# Notebook: a minibinder against an ASCH domain-containing protein

The target is an ASCH domain-containing protein from the bacterium Pyramidobacter, and the sequence below may be one domain of it. ASCH domains are small folds related to the RNA-associated PUA domain.

Target sequence: MKALSVRQPYAWFIESGEKEVEYRTWKTDYRGDLLICASTNREPGIVEEFGVEGMKQCPAGVAVCVATLADIQPTEGIWGWILKNPRPVEYFPVKGKLHLFEVDDGLIRFSERRCKTPTELEQEPEFD

The binder is an 89-residue helical minibinder. Its starting sequence is the first running best.

Starting design: MTKKELHKIANQVVRLAPGKAMRFEVRQAIRKLMEKGVLSPAAEGIDELIENLEAYIAEQEEAGADERDIVGMKLALQMMRKLQAIMNQ

Modelled complex:
């Protein structure tokens, strides 16, 4: 399956269905299922924004879900990747690569996991 | 401007982002940009903040900066341009 490396919490946002557009500086002609793999580096501020419970939704270095790449649209100098039908997978280690890469389909097991959503956990801190 | 005025602008920019995922993405980008001094109280207003961010993005693209950081800064710039348009009405 084609795979895409995504930094947490954005992989969690995709898995939850709350991030329907993934922004990239590049595009592809590929359409179909993508394995979303959480990269080893997380964004700072996950606990501040979503609490310790939010951090629990944000494993690093693992595959987290499959989503369908339905379309790519230009937006002001970057590309919006339209993602549909996110389906959680049982976590397994993945070493991500730049751009699209291949992961063995035999490693992919769909999960009954129901993650807590960003909306349920959000604290939305402000500056000052 | 003052630090308080900068933070008020930053909060207004974040609130223009559609949906909670993009608000987090824009807030993170703005936080990093303020930490680096790219967005600072030394600017006289939103126009200069935008000019400074545009110059910084171009510099970072030339330097081969991480794609994730470039995307975040460009989304923040889009929201700042929306705020600028509202303020210039």
């Amino acid at each position: 399956m084609k795979a895409l490396s995504v930094r947490q919490p954005y992989a969690w946002f995709i898995e939850s269905g709350e991030k329907e557009v993934e922004y990239r500086t590049w595009k592809t002609d590929y359409r179909g299922d993508l394995l979303i793999c959480a990269s080893t580096n997380r964004e700072p501020g996950i606990v501040e924004e979503f609490g310790v419970e939010g951090m629990k939704q944000c494993p690093a270095g693992v595959a987290v879900c499959v989503a369908t790449l339905a379309d790519i649209q230009p937006t002001e100098g970057i590309w919006g990747w339209i993602l549909k039908n996110p389906r959680p997978v049982e976590y397994f280690p993945v070493k991500g690569k730049l751009h699209l890469f291949e992961v063995d389909d035999g490693l992919i097991r769909f999960s009954e996991r129901r993650c807590k959503t960003p909306t349920e956990l959000e604290q939305e801190p402000e500056f000052d | 401007m003052t630090k308080k005025e900068l933070h008020k602008i930053a909060n207004q920019v974040v609130r223009l982002a559609p949906g909670k995922a993009m608000r987090f993405e824009v807030r993170q980008a703005i936080r990093k940009l303020m930490e680096k001094g790219v967005l600072s109280p030394a600017a006289e207003g939103i126009d200069e903040l935008i000019e400074n961010l545009e110059a910084y993005i171009a510099e970072q693209e030339e330097a081969g900066a991480d794609e994730r950081d470039i995307v975040g800064m460009k989304l923040a710039l889009q929201m700042m341009r929306k705020l600028q348009a509202i303020m210039n009405q």

Structures and outcomes alike are computed: each variant is judged from a predicted model of the complex, and nothing here is measured.

## The site

The binder covers three neighboring patches of the target. The first is a greasy hollow formed by Pro9, Tyr10, Phe13 and Phe50, with Glu43 and Glu49 at its edge. The second is the tail from Glu122 to Asp128, where Phe127 stands out among acidic residues. The third is a strand surface with Tyr23, Arg24, Thr25 and Ile78, close to the basic Arg7.

In the starting model, binder helix 1 lies along the tail. Helix 2 crosses the middle, with Phe24 in the hollow, Arg27 between Glu49 and the tail, and Ile30 and Met34 against Phe127. Helix 4 covers the strands with Glu67, Val71 and Leu75.

## K32R

Lys32 of the binder sits on helix 2, paired with target Glu43 and resting on Pro44, with the like-charged Arg7 nearby. The edit keeps the positive charge on a larger head group.

The variant ranks level with the running best, which stays unchanged. Arg32 still pairs with Glu43 but no longer rests on Pro44. The likely reason for the tie is that the charge pairing, the main feature here, survives.

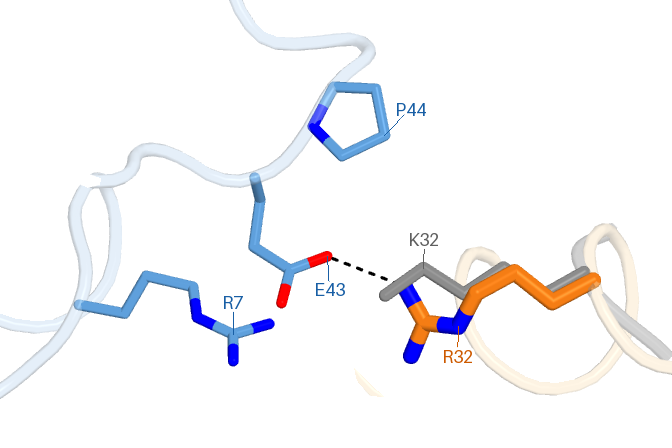
Close-up of K32R, with the old side chain in gray, the new one in orange and target residues Arg7, Glu43 and Pro44 in blue. In every panel, a dashed line is a polar contact in that particular model; the description keeps to bonds found in a majority of the models.

## Q28E

Binder Gln28, also on helix 2, uses its side chain to hydrogen-bond the backbone of target Pro44. The edit swaps a neutral amide for an acid of similar size.

This variant ranks higher, so Q28E is carried forward. Glu28 now hydrogen-bonds the backbone of Gly45, though it lies against Glu43, a like charge. Elsewhere, Phe24 reaches Gly45, Arg31 pairs with Glu48, and Asp69 pairs with Arg7. Acid beside acid is not an obvious gain, so the benefit may come from these surrounding contacts.

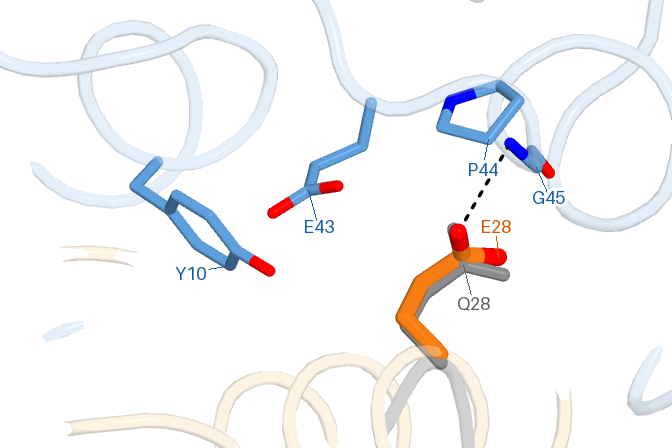
Close-up of Q28E with target residues Tyr10, Glu43, Pro44 and Gly45.

## R31E

Binder Arg31, on helix 2 one turn beyond Arg27, pairs with target Glu48 and lies against Phe127. The edit reverses its charge.

By the model, the variant is as likely to bind as the running best, and the edit is not kept. Glu31 still touches Phe127 but now faces Glu48 as a like charge. Losing the pairing would be expected to cost something; the tie suggests that this salt bridge contributes little.

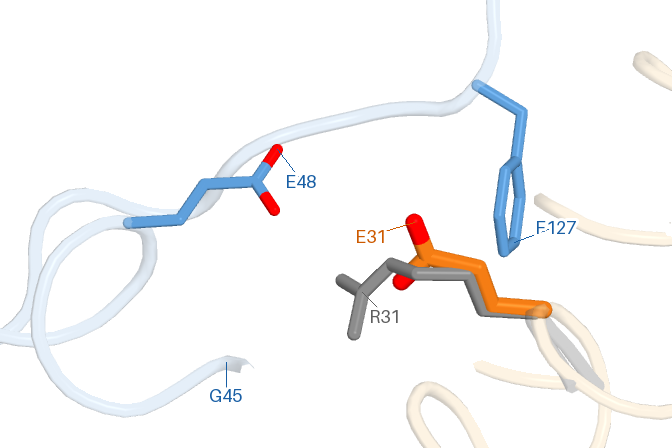
Close-up of R31E with target residues Gly45, Glu48 and Phe127.

## N11Q + E67D

Binder Asn11, on helix 1, touches target Glu126 and Phe127 and hydrogen-bonds the backbone of Phe127. Glu67, on helix 4, pairs with Arg24 and hydrogen-bonds Thr25, its backbone, and Trp26. One edit lengthens a side chain; the other shortens one.

Together they leave the ranking where it was, and neither is adopted. Gln11 keeps all of Asn11's contacts. Asp67 keeps Thr25 and its backbone but loses Arg24 and Trp26, plausibly because it is shorter. Ile70 now touches Thr25, which may offset part of that loss.

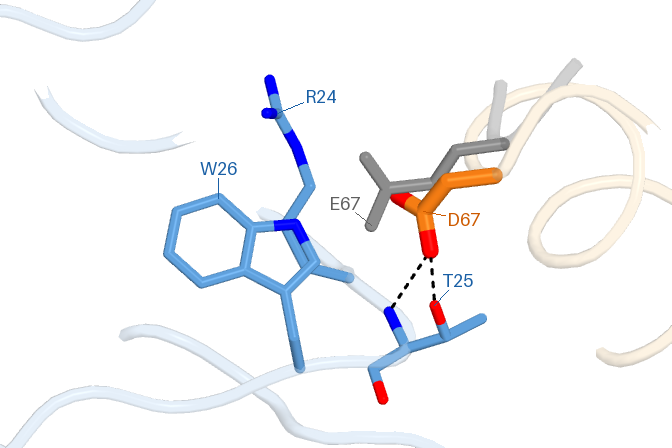
Close-up of E67D with target residues Arg24, Thr25 and Trp26.

## R31N + E67Q

Here Arg31, paired with target Glu48, and Glu67, paired with Arg24, both become neutral amides.

The variant neither gains nor loses rank, and the running best stands. Asn31 keeps only Phe127. Gln67 gives up the Arg24 salt bridge but still lies against Arg24 and Thr25 and hydrogen-bonds the Thr25 backbone. Two salt bridges disappear without a visible penalty, which suggests that neither is essential in this model.

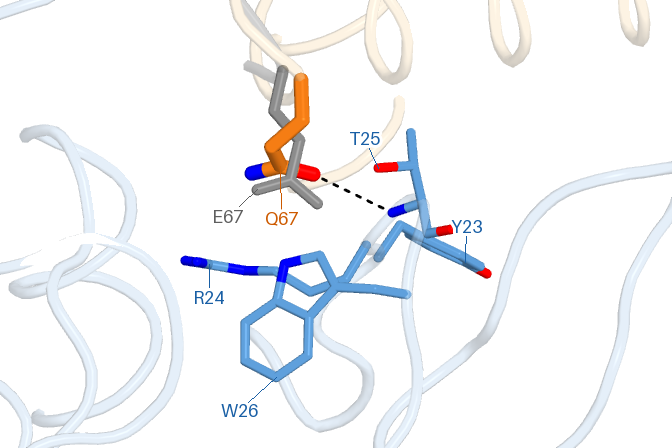
Close-up of E67Q with target residues Tyr23, Arg24, Thr25 and Trp26.

## A10F

Binder Ala10, on helix 1, makes a small contact with target Phe127. The edit puts a large aromatic ring in its place.

There is no real change in rank, so Ala10 remains. Phe10 touches the same single residue, while Arg31 loses its own contact with Phe127. The added bulk seems to replace one contact with another rather than extend the interface.

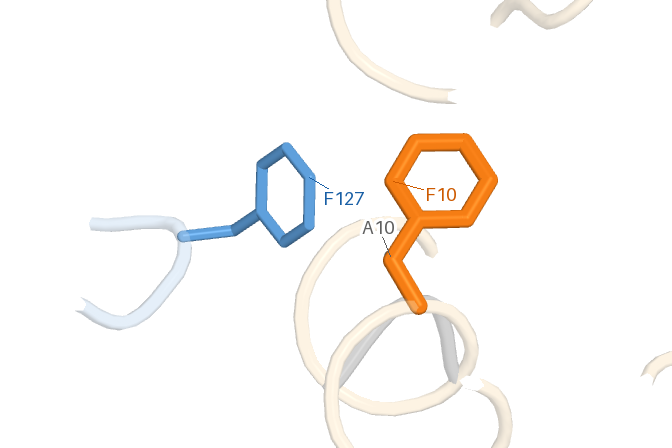
Close-up of A10F with target residue Phe127.

## R27N + R31K

Binder Arg27 pairs with target Glu49, hydrogen-bonds the backbone of Pro125 and lies against Pro125 and Phe127. It becomes the shorter, neutral Asn, while Arg31 becomes Lys, another positive residue.

The model rates this variant about equal to the running best, which is retained. Lys31 keeps both of Arg31's contacts, as its matching charge would suggest. Asn27 keeps only Phe127, losing the Glu49 and Pro125 contacts. The contacts alone do not explain why so large a local loss leaves the rank unmoved.

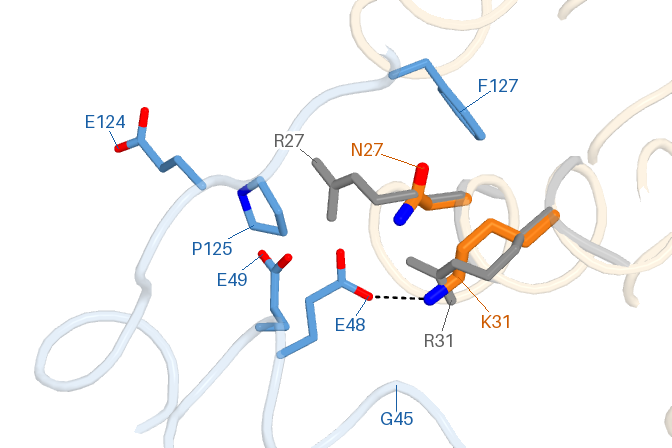
Close-up of R27N and R31K with target residues Gly45, Glu48, Glu49, Glu124, Pro125 and Phe127.

## F24K

Binder Phe24 fills the hollow on helix 2's target-facing side, touching target Pro9, Tyr10, Phe13, Glu43, Gly45, Ile46, Glu49 and Phe50. The edit replaces its ring with a flexible, charged chain.

F24K ranks lower and is less likely to bind, by the model; Phe24 stays. Lys24 gains a salt bridge with Glu49 but touches fewer residues, losing Phe13 and Ile46 among others. Glu28 also loses its Gly45 hydrogen bond, and Arg31 its pairing with Glu48. A charged chain probably cannot replace an aromatic ring in a largely greasy hollow, even with an acid within reach.

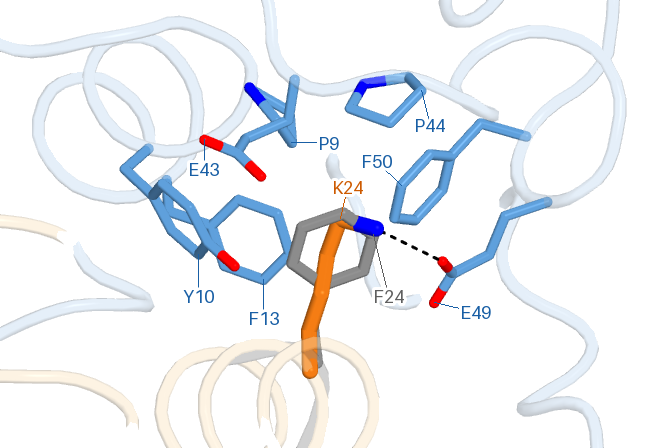
Close-up of F24K with target residues Pro9, Tyr10, Phe13, Glu43, Pro44, Glu49 and Phe50.

## R15E + M34Q

Binder Arg15, on helix 1, pairs with target Glu126. Met34, toward the end of helix 2, lies against Phe127. The first edit reverses a charge, and the second makes a greasy side chain polar.

The pair holds the same rank as the running best and is set aside. Glu15 finds no lasting partner on the target, as expected for an acid near an acidic tail, while Gln34 still touches Phe127. The Glu126 salt bridge therefore appears dispensable, at least in this combination.

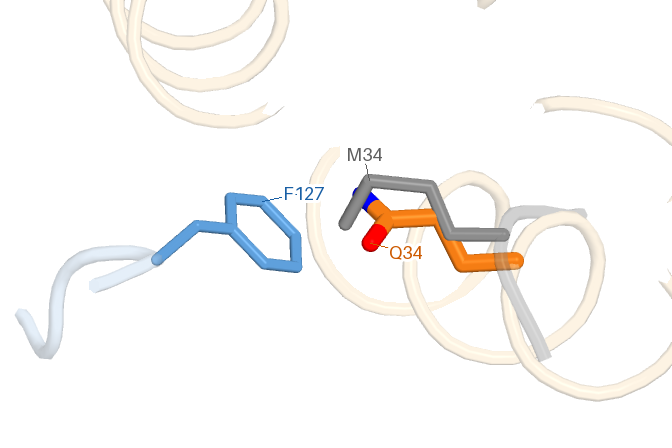
Close-up of M34Q with target residue Phe127.

## D66Q

Binder Asp66, in the loop before helix 4, pairs with target Arg7. Gln is longer and carries no charge.

The outcome is a tie, and Asp66 is kept. Gln66 still reaches Arg7, now through a hydrogen bond. A polar contact remains, and Asp69 also pairs with Arg7 in the running best, which may be why losing one charge matters so little.

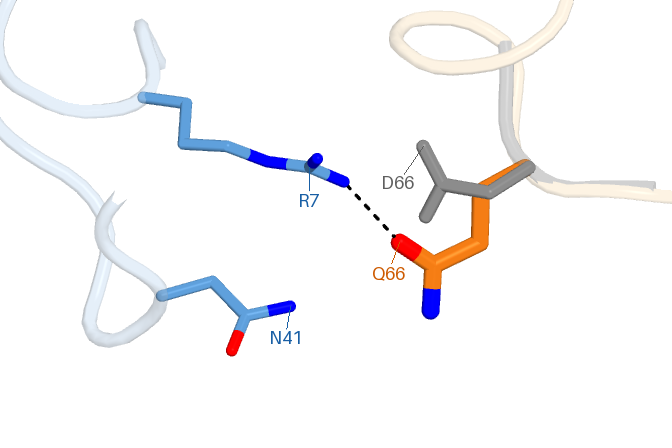
Close-up of D66Q with target residues Arg7 and Asn41.

## R31I

Arg31 is edited once more, this time to a greasy, branched side chain with no means of pairing with target Glu48.

Again the rank is essentially unchanged, and Arg31 stays. Ile31 keeps Phe127, and Arg27 switches its salt bridge from Glu49 to Glu48. That shift may compensate for the lost charge at position 31.

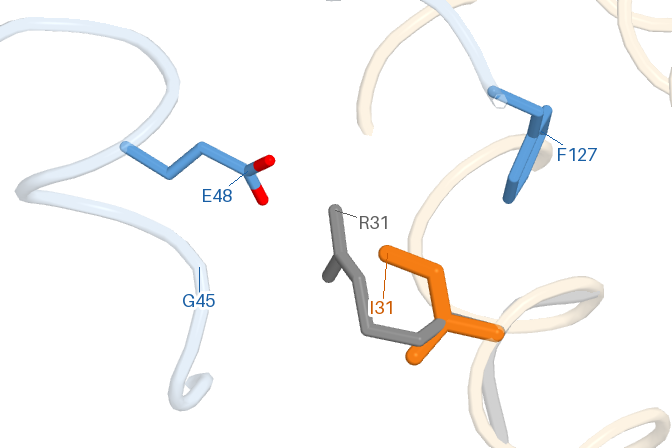
Close-up of R31I with target residues Gly45, Glu48 and Phe127.

## E25Q + E67D

Binder Glu25, on helix 2, pairs with target Lys19 and rests on Tyr10; Gln removes the charge at nearly the same size. E67D returns, now alongside this edit instead of N11Q.

The double variant ranks higher and becomes the running best, so both edits are carried forward. Gln25 keeps Tyr10 but loses Lys19. Asp67 keeps Thr25 and its backbone, again without Arg24 or Trp26, while Arg68 comes against Arg24 and Ile70 against Thr25. The contact changes do not clearly explain the gain. E67D brought none when paired with N11Q, but E25Q has not been tried alone, so the credit stays shared.

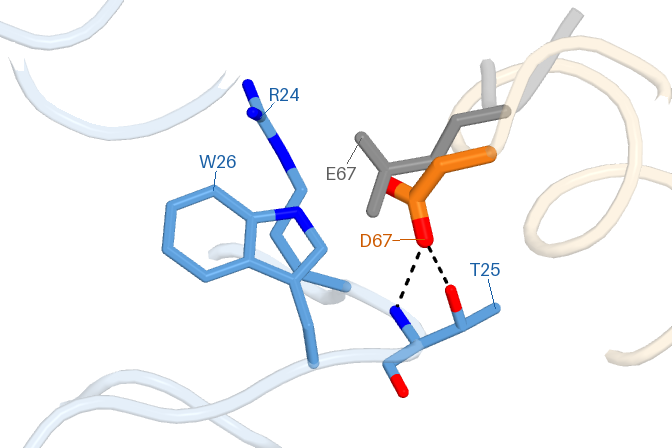
Close-up of E67D with target residues Arg24, Thr25 and Trp26.

## N11K

Binder Asn11, which touches target Glu126 and Phe127 and hydrogen-bonds the Phe127 backbone, becomes a longer, positive Lys.

The variant draws level with the running best but does not replace it. Lys11 pairs with Glu126, displacing Arg15 from that role, while His7 takes up a hydrogen bond to the Phe127 backbone. The new charge seems to redistribute the tail contacts rather than add to them.

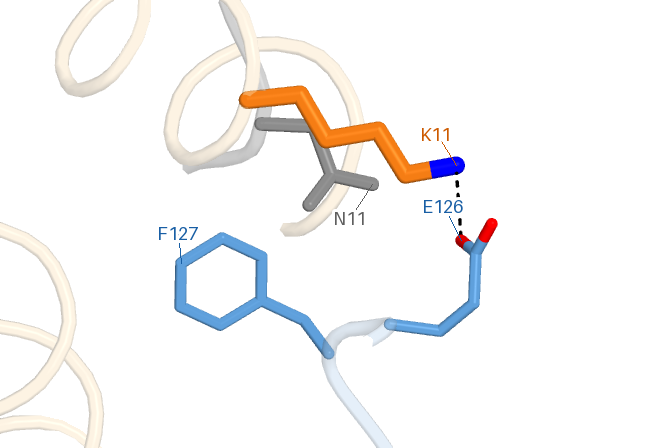
Close-up of N11K with target residues Glu126 and Phe127.

## D67Y + D69W

Both edits put large aromatics on helix 4. Asp67 holds target Thr25 and its backbone, and Asp69 pairs with Arg7.

The variant ranks lower, and both Asp residues stay. Tyr67 hydrogen-bonds Arg24 and spreads over Arg24, Thr25 and Leu98, but loses the Thr25 hydrogen bonds. Trp69 finds no lasting partner, so its Arg7 salt bridge is gone. Bulky rings probably suit this polar edge poorly, though the pair does not show which edit does the harm.

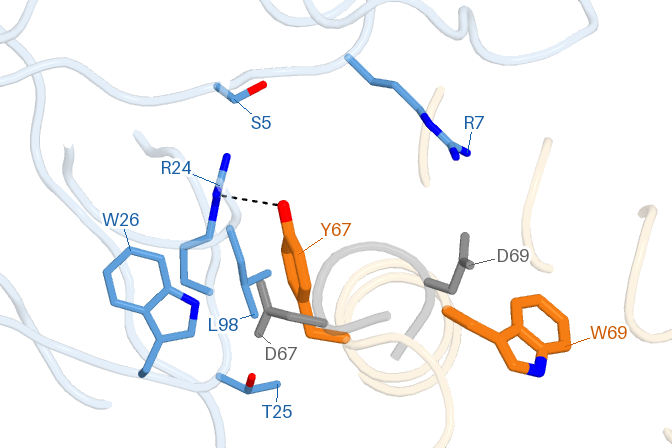
Close-up of D67Y and D69W with target residues Ser5, Arg7, Arg24, Thr25, Trp26 and Leu98.

## L75I

Binder Leu75, on helix 4, lies against target Tyr23 and Ile78. Ile has the same size but branches closer to the backbone.

The ranking does not move, and Leu75 remains. Ile75 touches the same two residues, as expected when one greasy side chain replaces another of equal size.

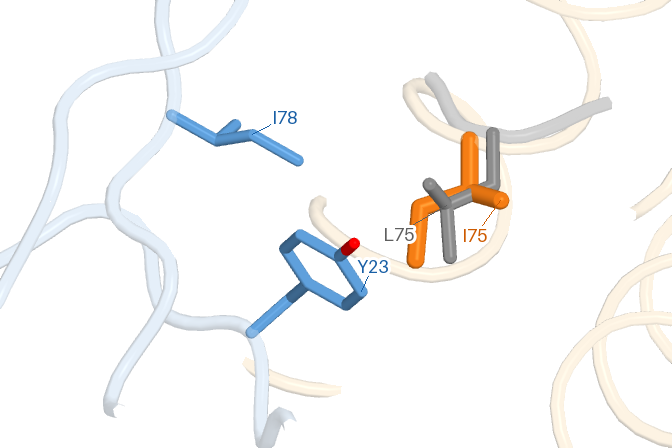
Close-up of L75I with target residues Tyr23 and Ile78.

## R31E, on the newer background

The charge reversal at Arg31 is repeated, now with E25Q and E67D in place. Arg31 still pairs with target Glu48 and touches Phe127.

As before, the variant is about as likely to bind, by the model, and is not adopted. Glu31 keeps Phe127 and faces Glu48 as a like charge, while Glu28 comes against Pro44. The repeat supports the inference that the Glu48 pairing adds little.

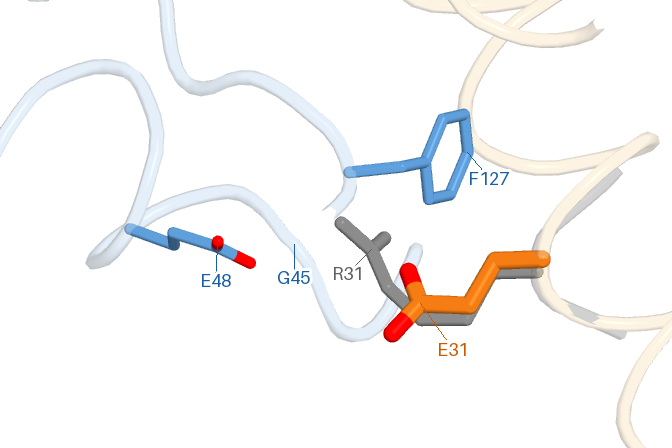
Close-up of R31E with target residues Gly45, Glu48 and Phe127.

## The final design

The overall best is the starting design with E25Q + Q28E + E67D. It ranks higher than the start, and its interface is predicted with confidence.

Final design: MTKKELHKIANQVVRLAPGKAMRFQVREAIRKLMEKGVLSPAAEGIDELIENLEAYIAEQEEAGADDRDIVGMKLALQMMRKLQAIMNQ

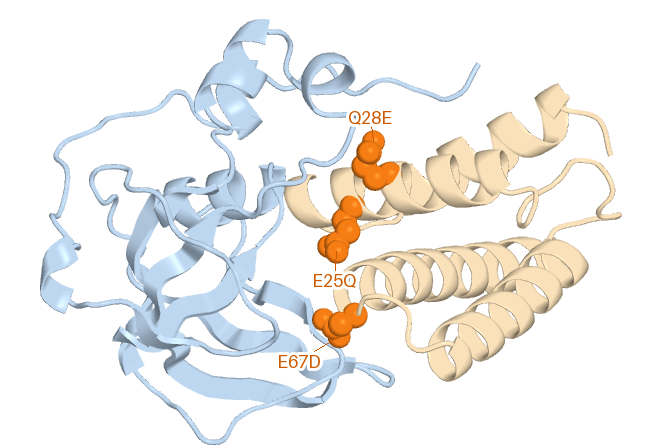
The whole final complex, with the target in pale blue, the binder in pale orange and the side chains that differ from the start as orange spheres.

## What this target wants from a binder

The predictions favor an aromatic side chain at position 24, set in the hollow around Tyr10 and Phe50. Replacing it with Lys is the only single edit to rank lower, so a charged chain is best avoided there.

At position 28, they favor Glu over Gln, with its side chain reaching the Gly45 backbone. On helix 4, small acids at 67 and 69 suit Thr25 and Arg7 better than a Tyr and Trp pair, although those two positions are not separated. Gln25 and Asp67 are favored together, with the source of their gain unresolved.

Around Phe127, the model is tolerant. Position 31 accepts acidic, basic, neutral and greasy side chains, some tested beside other edits, and extra bulk at position 10 brings no gain. Position 75 accepts either Leu or Ile against Tyr23 and Ile78. Salt bridges at the rim, such as those to Glu48 and Glu126, can be lost without a clear change in rank. The broader lesson is to secure the greasy hollow first, then fit polar side chains to the exposed backbone, and not to count on each added charge pair to improve predicted binding.